Nanobody mutations at the surface of an actinomycete (2Fe-2S)-binding protein

The starting design is a nanobody that sits against a (2Fe-2S)-binding protein from Actinomycetes, mainly through CDR2 and CDR3.

Target: MAHVLRQVTEDLILIAMGGRRVLAQADCPHRGGRLLFSHVNERTLRISCPLHLSSFDIVDGKVASGPACDPLRIHAVLPEEGELP

Starting design: EVQLQASGGGLVQAGGSLRLSCAASGRTSSIKAMAWFRQAPGKEREFVTAIILSIGFRSYTDSVKGRFTISRDNAKNTVYLEMNSLKPEDTAVYYCATRTSWNRRRITDERAYDYWGQGTQVTVSS

The predicted pose of the binder on its target:
Amino acid sequence: MAHVLRQVTEDLILIAMGGRRVLAQADCPHRGGRLLFSHVNERTLRISCPLHLSSFDIVDGKVASGPACDPLRIHAVLPEEGELP
Amino acid sequence: EVQLQASGGGLVQAGGSLRLSCAASGRTSSIKAMAWFRQAPGKEREFVTAIILSIGFRSYTDSVKGRFTISRDNAKNTVYLEMNSLKPEDTAVYYCATRTSWNRRRITDERAYDYWGQGTQVTVSS
Repeated sequence: MAHVLRQVTEDLILIAMGGRRVLAQADCPHRGGRLLFSHVNERTLRISCPLHLSSFDIVDGKVASGPACDPLRIHAVLPEEGELP
Repeated sequence: EVQLQASGGGLVQAGGSLRLSCAASGRTSSIKAMAWFRQAPGKEREFVTAIILSIGFRSYTDSVKGRFTISRDNAKNTVYLEMNSLKPEDTAVYYCATRTSWNRRRITDERAYDYWGQGTQVTVSS
């Protein structure tokens, strides 16, 4: 199984894992840790911010654990077959 | 707040080409993505293609891959649909649509789009 974290703009990160591709905020909603450097759990579809270890479900953005109170903003769900330049 | 003007439709023989345009006006700085949908007589409206403007991500429905190309004019708030190798089953009213907010809907879902053009008729004769 493979996963991809790709910074696509200053504010946007592409998260691809477990057959899902989402465009999300690039900074953790807790205190702005760079999600590009996150740990991922491909089985639970969770991304963990490296700064304070808040974790988020990538399907709905809900906080799974840690100090964050606000969900991760999921900006768009992308089809598997789309292309970035 | 956003107005869309679709144009460029017409009658063309099978195997021909057309170029559709969708020009946006109003609060165009809020536009995140633009898409084309189409509706053939007696059928549900269906996704054709979309582009996410900030990152250039493009997606196409399977039946048009290799034949249709979405592009944008960076200096204008206009997207184009280049349609080549047209077939009679491409006959439809083509609608352009914009998405001005981020949300969790798929970019292929018509409900992800909040502003719509009036449509332009494309008719492909056999």

Numbering runs sequentially along each chain, without an antibody scheme. CDR3 forms backbone hydrogen bonds with the target's H75–V77 strand, while CDR2 covers target V8, L23 and the loop from L78 to L84. All structures and binding changes here are computational predictions, not observations. Each candidate is compared with the parent sequence, the best design so far, from which it is made.

1. F57Y adds a hydroxyl to a CDR2 ring lying against target L78, P79 and G82–L84. It is expected to reduce affinity. No reliable pose emerges, so the cause is unclear.

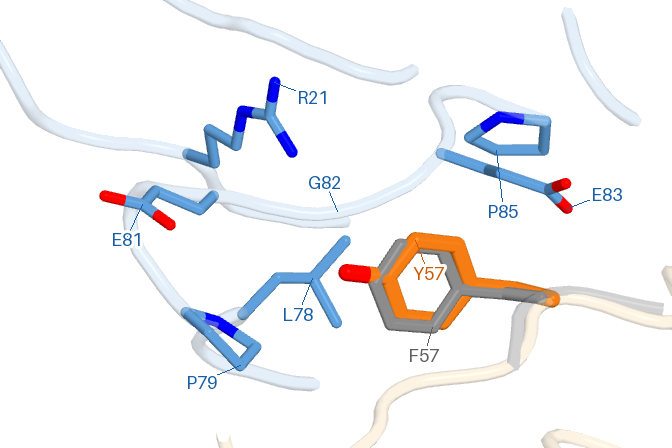
F57Y near target L78, P79 and E83, with the old side chain gray, the new one orange and target residues blue. Each close-up shows one of several predicted models, with close polar atoms joined by dashes; the text goes by what most predictions agree on, which may be fewer bonds.

2. F57Y is paired with R104V in CDR3, where the arginine touches target D60 and I74 and hydrogen-bonds to the D60 backbone. Affinity is again predicted to fall. The binder cannot be placed with confidence, and valine evidently does not rescue the tyrosine here.

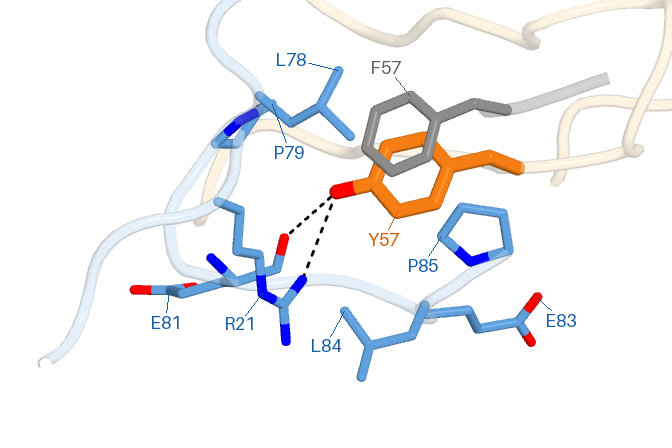
F57Y beside target L78, P79 and L84.

3. W102L shrinks a CDR3 residue that rests on target L23 and H75 and hydrogen-bonds to the histidine. The expected result is reduced affinity. The pose is uncertain, but leucine offers less surface and no side-chain hydrogen bond, which may matter in this background.

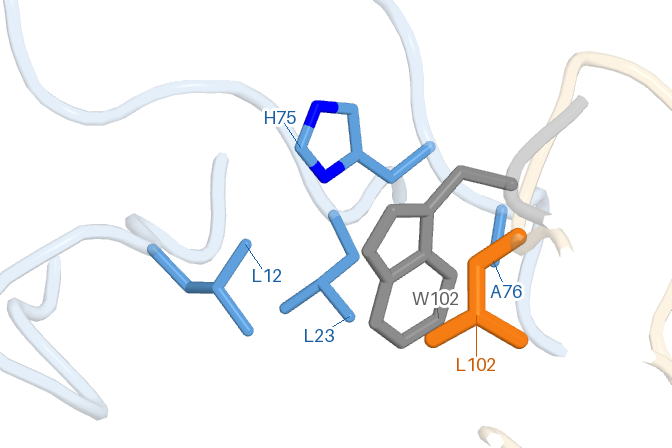
W102L overlaid on the parent's pose, near target L23 and H75.

4. R99K and R104V replace CDR3 arginines that hydrogen-bond to the backbones of target H75 and D60, respectively. Together they are expected to enhance affinity, and this becomes the parent sequence. K99 keeps its hydrogen bond and adds contact with target A76, while V104 still touches D60 and I74. Binder W102 trades target L23 for R73 and I74, and binder K32 reaches H75, though CDR2 loses contacts with E83 and L84. The shorter side chains may let CDR3 settle better along the strand.

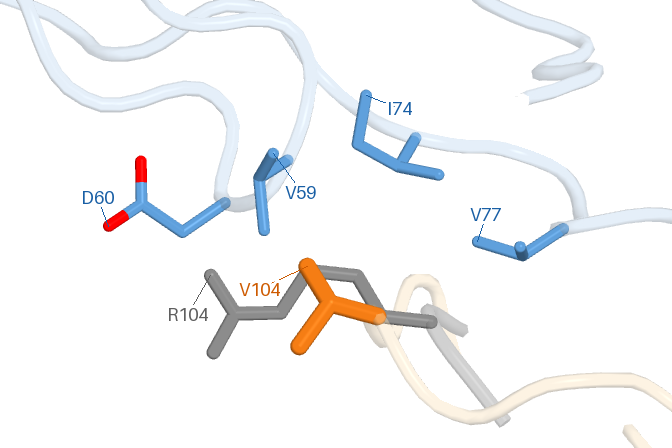
R104V beside target D60 and I74.

5. V104L enlarges the residue on target D60 and I74, and R105M replaces an arginine that only grazes target V77. Predicted affinity drops sharply. No dependable pose remains; leucine may fit poorly, but the lost charge could also be responsible.

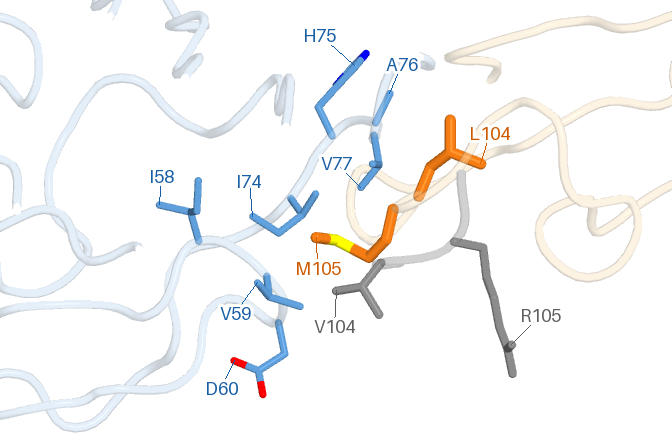
V104L and R105M overlaid on the parent's pose, near target D60, I74 and V77.

6. K32N changes the CDR1 lysine on target H75, while I107A trims a CDR3 residue that touches target P79 and pairs its backbone with V77. The pair is expected to reduce affinity greatly. The placement is unreliable, and shortening both side chains plausibly removes support along the strand.

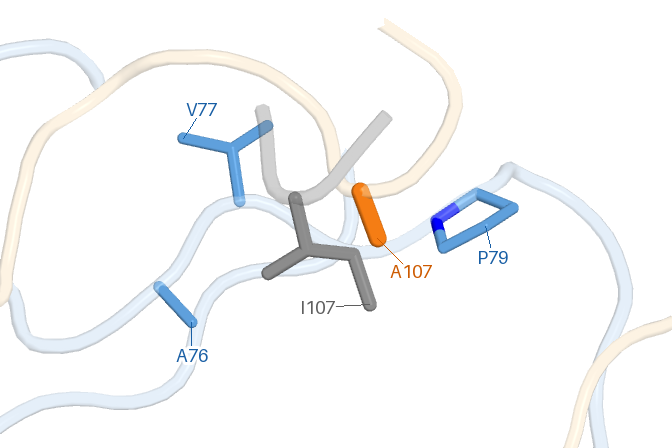
I107A near target V77 and P79.

7. In CDR2, I55L alters the residue against target V8 and L23, and R58K replaces one with no persistent contact. A large loss of affinity is predicted. With no trustworthy pose, I55L is only the likelier suspect, since leucine's different branching may not suit that hydrophobic patch.

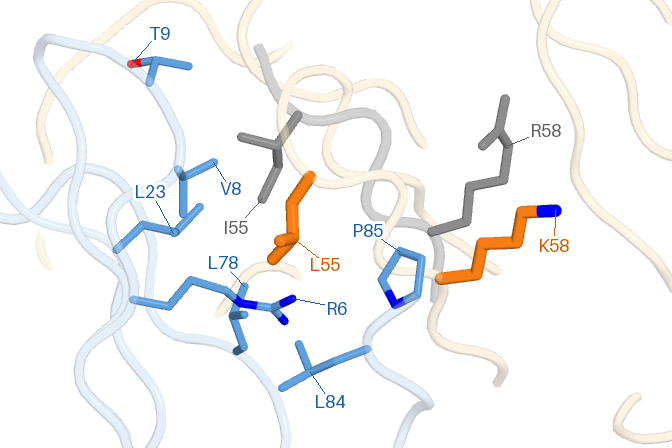
I55L and R58K near target V8, L23 and L84.

8. F57Y is made on the current parent sequence, whose phenylalanine still contacts target L78, P79 and G82–L84. This time it is expected to enhance affinity, and it is kept. Y57 lies against target L78 and P85, and subsequent models show a hydrogen bond to the E83 backbone. This sequence differs from candidate 2 only by R99K, suggesting that the tyrosine's benefit depends on how CDR3 is seated.

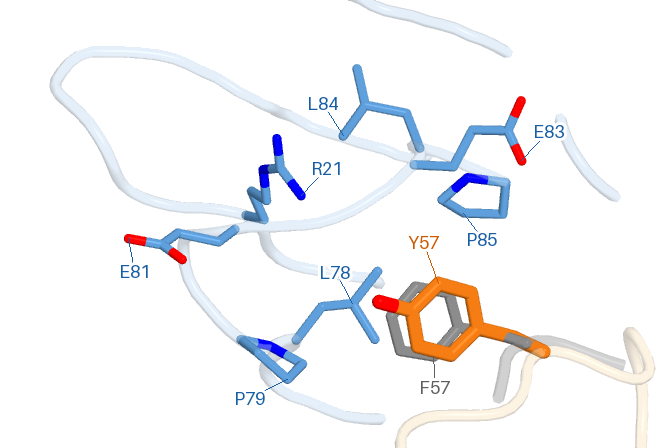
F57Y among target L78, E83 and P85.

9. L53W changes a CDR2 residue with no regular target contact, and W102L replaces the ring now on target R73, I74 and H75. Enhanced affinity is predicted, so both carry forward. L102 retains R73 and H75, and binder T108 meets target P79, while binder K32 leaves H75. W53 makes no lasting contact either, so the interface does not explain the gain or the contrast with candidate 3.

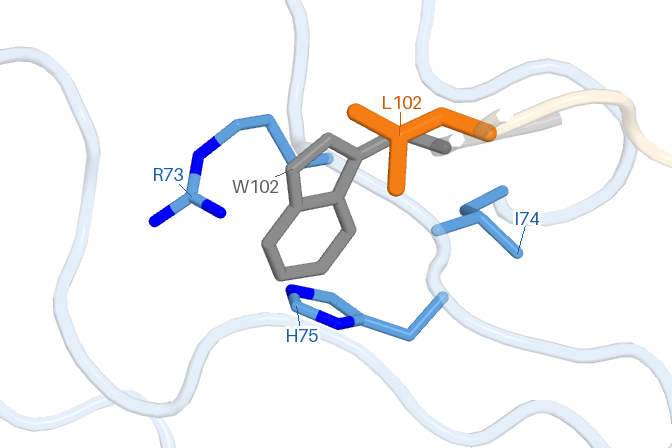
W102L beside target R73, I74 and H75.

10. Y57G removes the ring on target L78 and P85 and its hydrogen bond to E83; I107L reshapes the residue at target V77 and P79. Affinity is expected to fall steeply. The complex is poorly defined, and glycine probably leaves the target loop uncovered while loosening CDR2, although leucine may contribute.

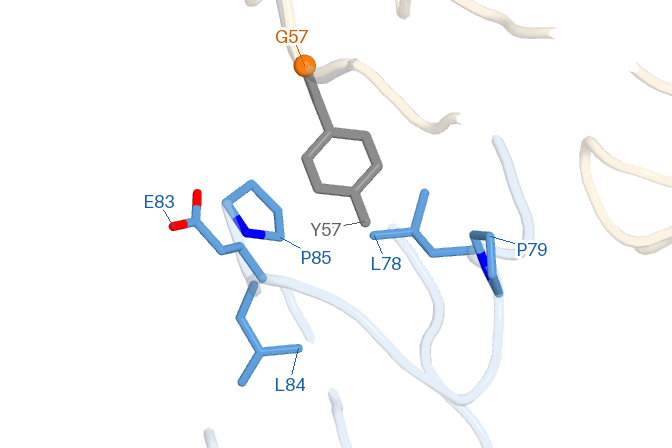
Y57G overlaid on the parent's pose, near target L78, E83 and P85.

11. R106P replaces a CDR3 arginine that touches target V77 and forms a salt bridge with E80, but sits near the positive R20. Predicted affinity is essentially unchanged, and the parent sequence stays. Proline keeps the V77 contact, and binder K32 replaces L102 against target H75. Losing the attraction and the repulsion together may roughly cancel.

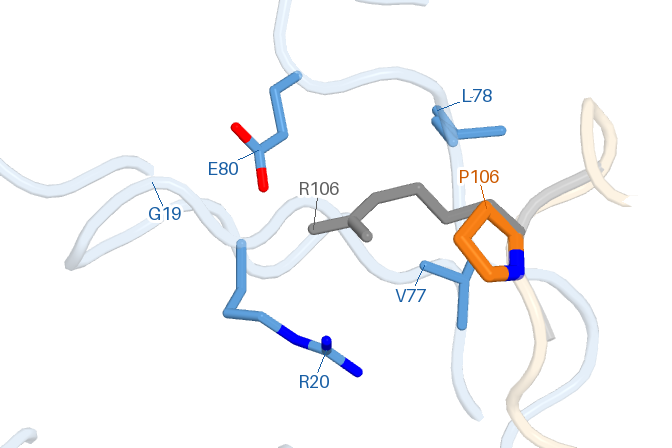
R106P near target R20, V77 and E80.

12. I55M changes the residue on target V8, L23 and P85, alongside I107L at target V77 and P79. The combination is expected to reduce affinity severely. No convincing pose is found. Both replacements remain hydrophobic, which suggests that shape matters at one or both positions.

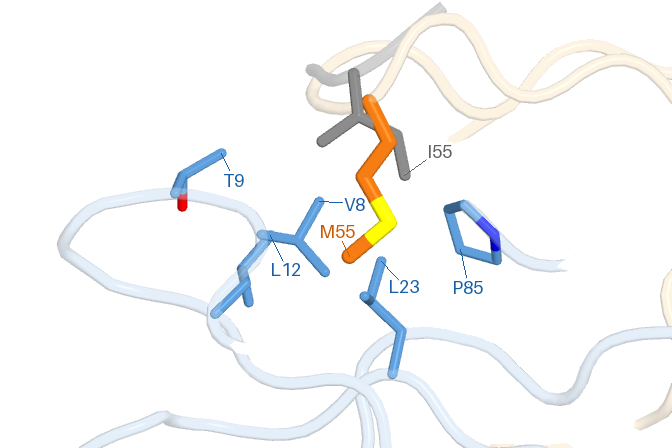
I55M overlaid on the parent's pose, near target V8, L23 and P85.

13. L102I alters the contact with target R73 and H75, and I107P changes the residue whose backbone pairs with target V77. The prediction is a much lower affinity. The binder's position is unresolved, but proline lacks an amide hydrogen and constrains the backbone, so it could disrupt that pairing.

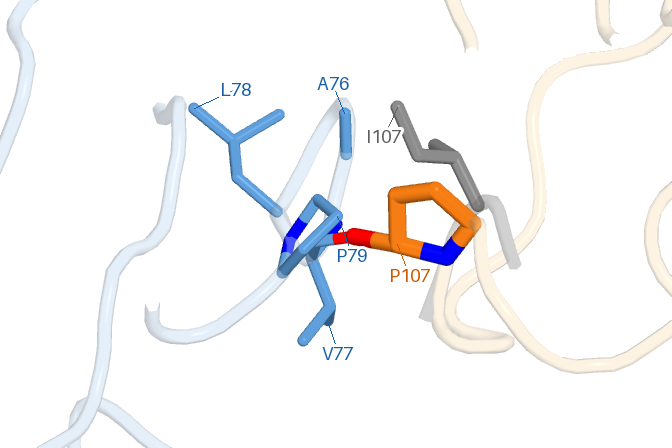
I107P near target V77 and P79.

14. Y57H replaces the ring at target L78, E83 and P85, while V104I extends the side chain on target D60 and I74. A marked reduction in affinity is expected. Without a credible pose the effects cannot be separated: histidine may cover the loop less well, or isoleucine may fit awkwardly.

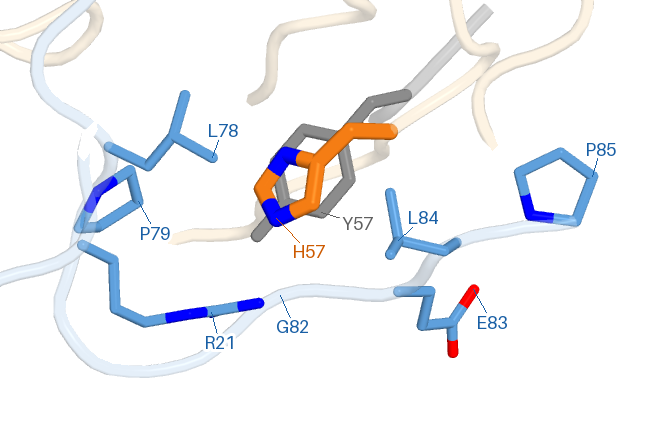
Y57H near target L78, E83 and P85.

15. S54Q lengthens a CDR2 residue that just brushes target L12, and L102Y puts a ring against target R73 and H75. These mutations are expected to enhance affinity and give the new parent sequence. Q54 reaches both L12 and H75, Y102 keeps its position's partners, and binder K32 returns to H75, though binder K99 leaves A76. Fuller enclosure of the histidine is a plausible reason, with neither mutation isolated.

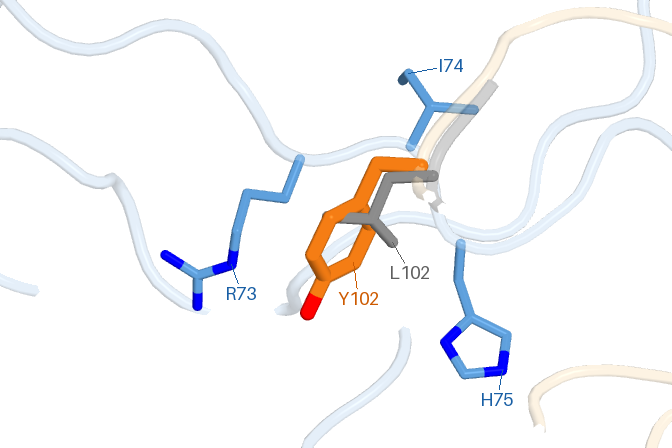
L102Y beside target R73 and H75.

16. I55W adds bulk at target V8, L23 and P85. V104Y does likewise at target D60 and I74, where the valine's backbone now also hydrogen-bonds to target R20. Predicted affinity is greatly reduced. The pose becomes uncertain, perhaps because one or both rigid rings cannot be accommodated.

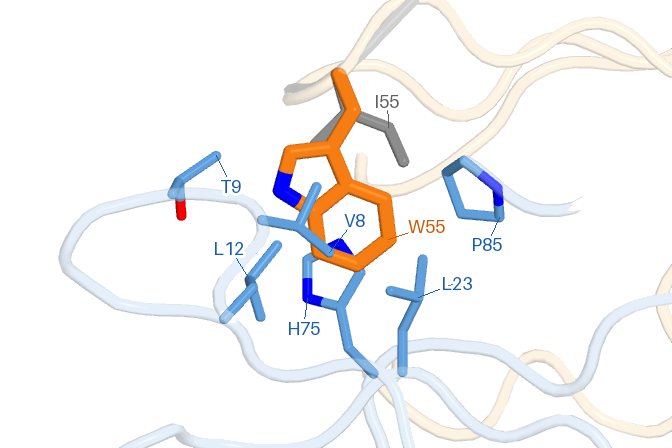
I55W overlaid on the parent's pose, near target V8, L23 and P85.

17. I52V shortens a CDR2 residue on target L23 and L78, and V104P changes the one at target R20, D60 and I74. Little change in affinity is expected, and neither is kept. V52 touches target A76 instead, P104 retains only D60, and binder Y102 shifts from target H75 to I74. The interface seems to absorb these compact replacements by repacking.

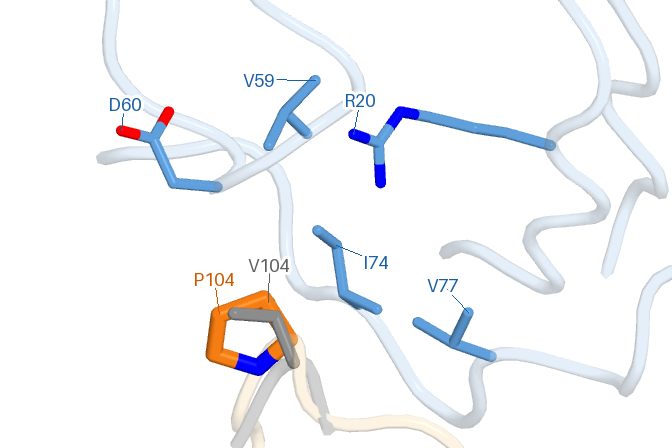
V104P near target R20, D60 and I74.

The best design is candidate 15, which differs from the start by L53W, S54Q, F57Y, R99K, W102Y and R104V. Its interface is modelled with confidence, and its predicted affinity is far higher than the starting design's.

Final design: EVQLQASGGGLVQAGGSLRLSCAASGRTSSIKAMAWFRQAPGKEREFVTAIIWQIGYRSYTDSVKGRFTISRDNAKNTVYLEMNSLKPEDTAVYYCATKTSYNVRRITDERAYDYWGQGTQVTVSS

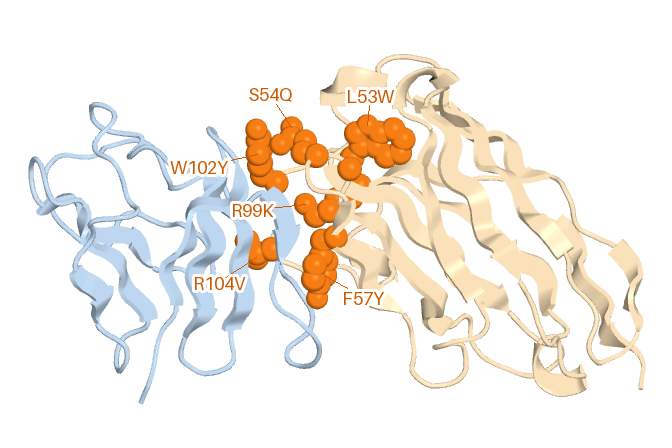
The final complex, with the target pale blue, the binder pale orange and side chains that differ from the start as orange spheres.

For this target, the predictions favor a CDR3 that follows the H75–V77 strand, with binder K99 hydrogen-bonding to the H75 backbone and binder I107 pairing with V77 while covering P79. Target H75 is best surrounded, here by binder K32, Q54 and Y102. A compact side chain at binder position 104, valine or possibly proline, suits the area by target D60, whereas the salt bridge from binder R106 appears dispensable.

In CDR2, the predictions favor I55 on target V8, L23 and P85, a branched hydrophobic residue at 52, and an aromatic ring at 57 over target L78, with tyrosine preferred once K99 and V104 are present. They argue against replacing binder I55 or I107, enlarging V104, or putting glycine or histidine at 57, although each of these mutations is tested only alongside another.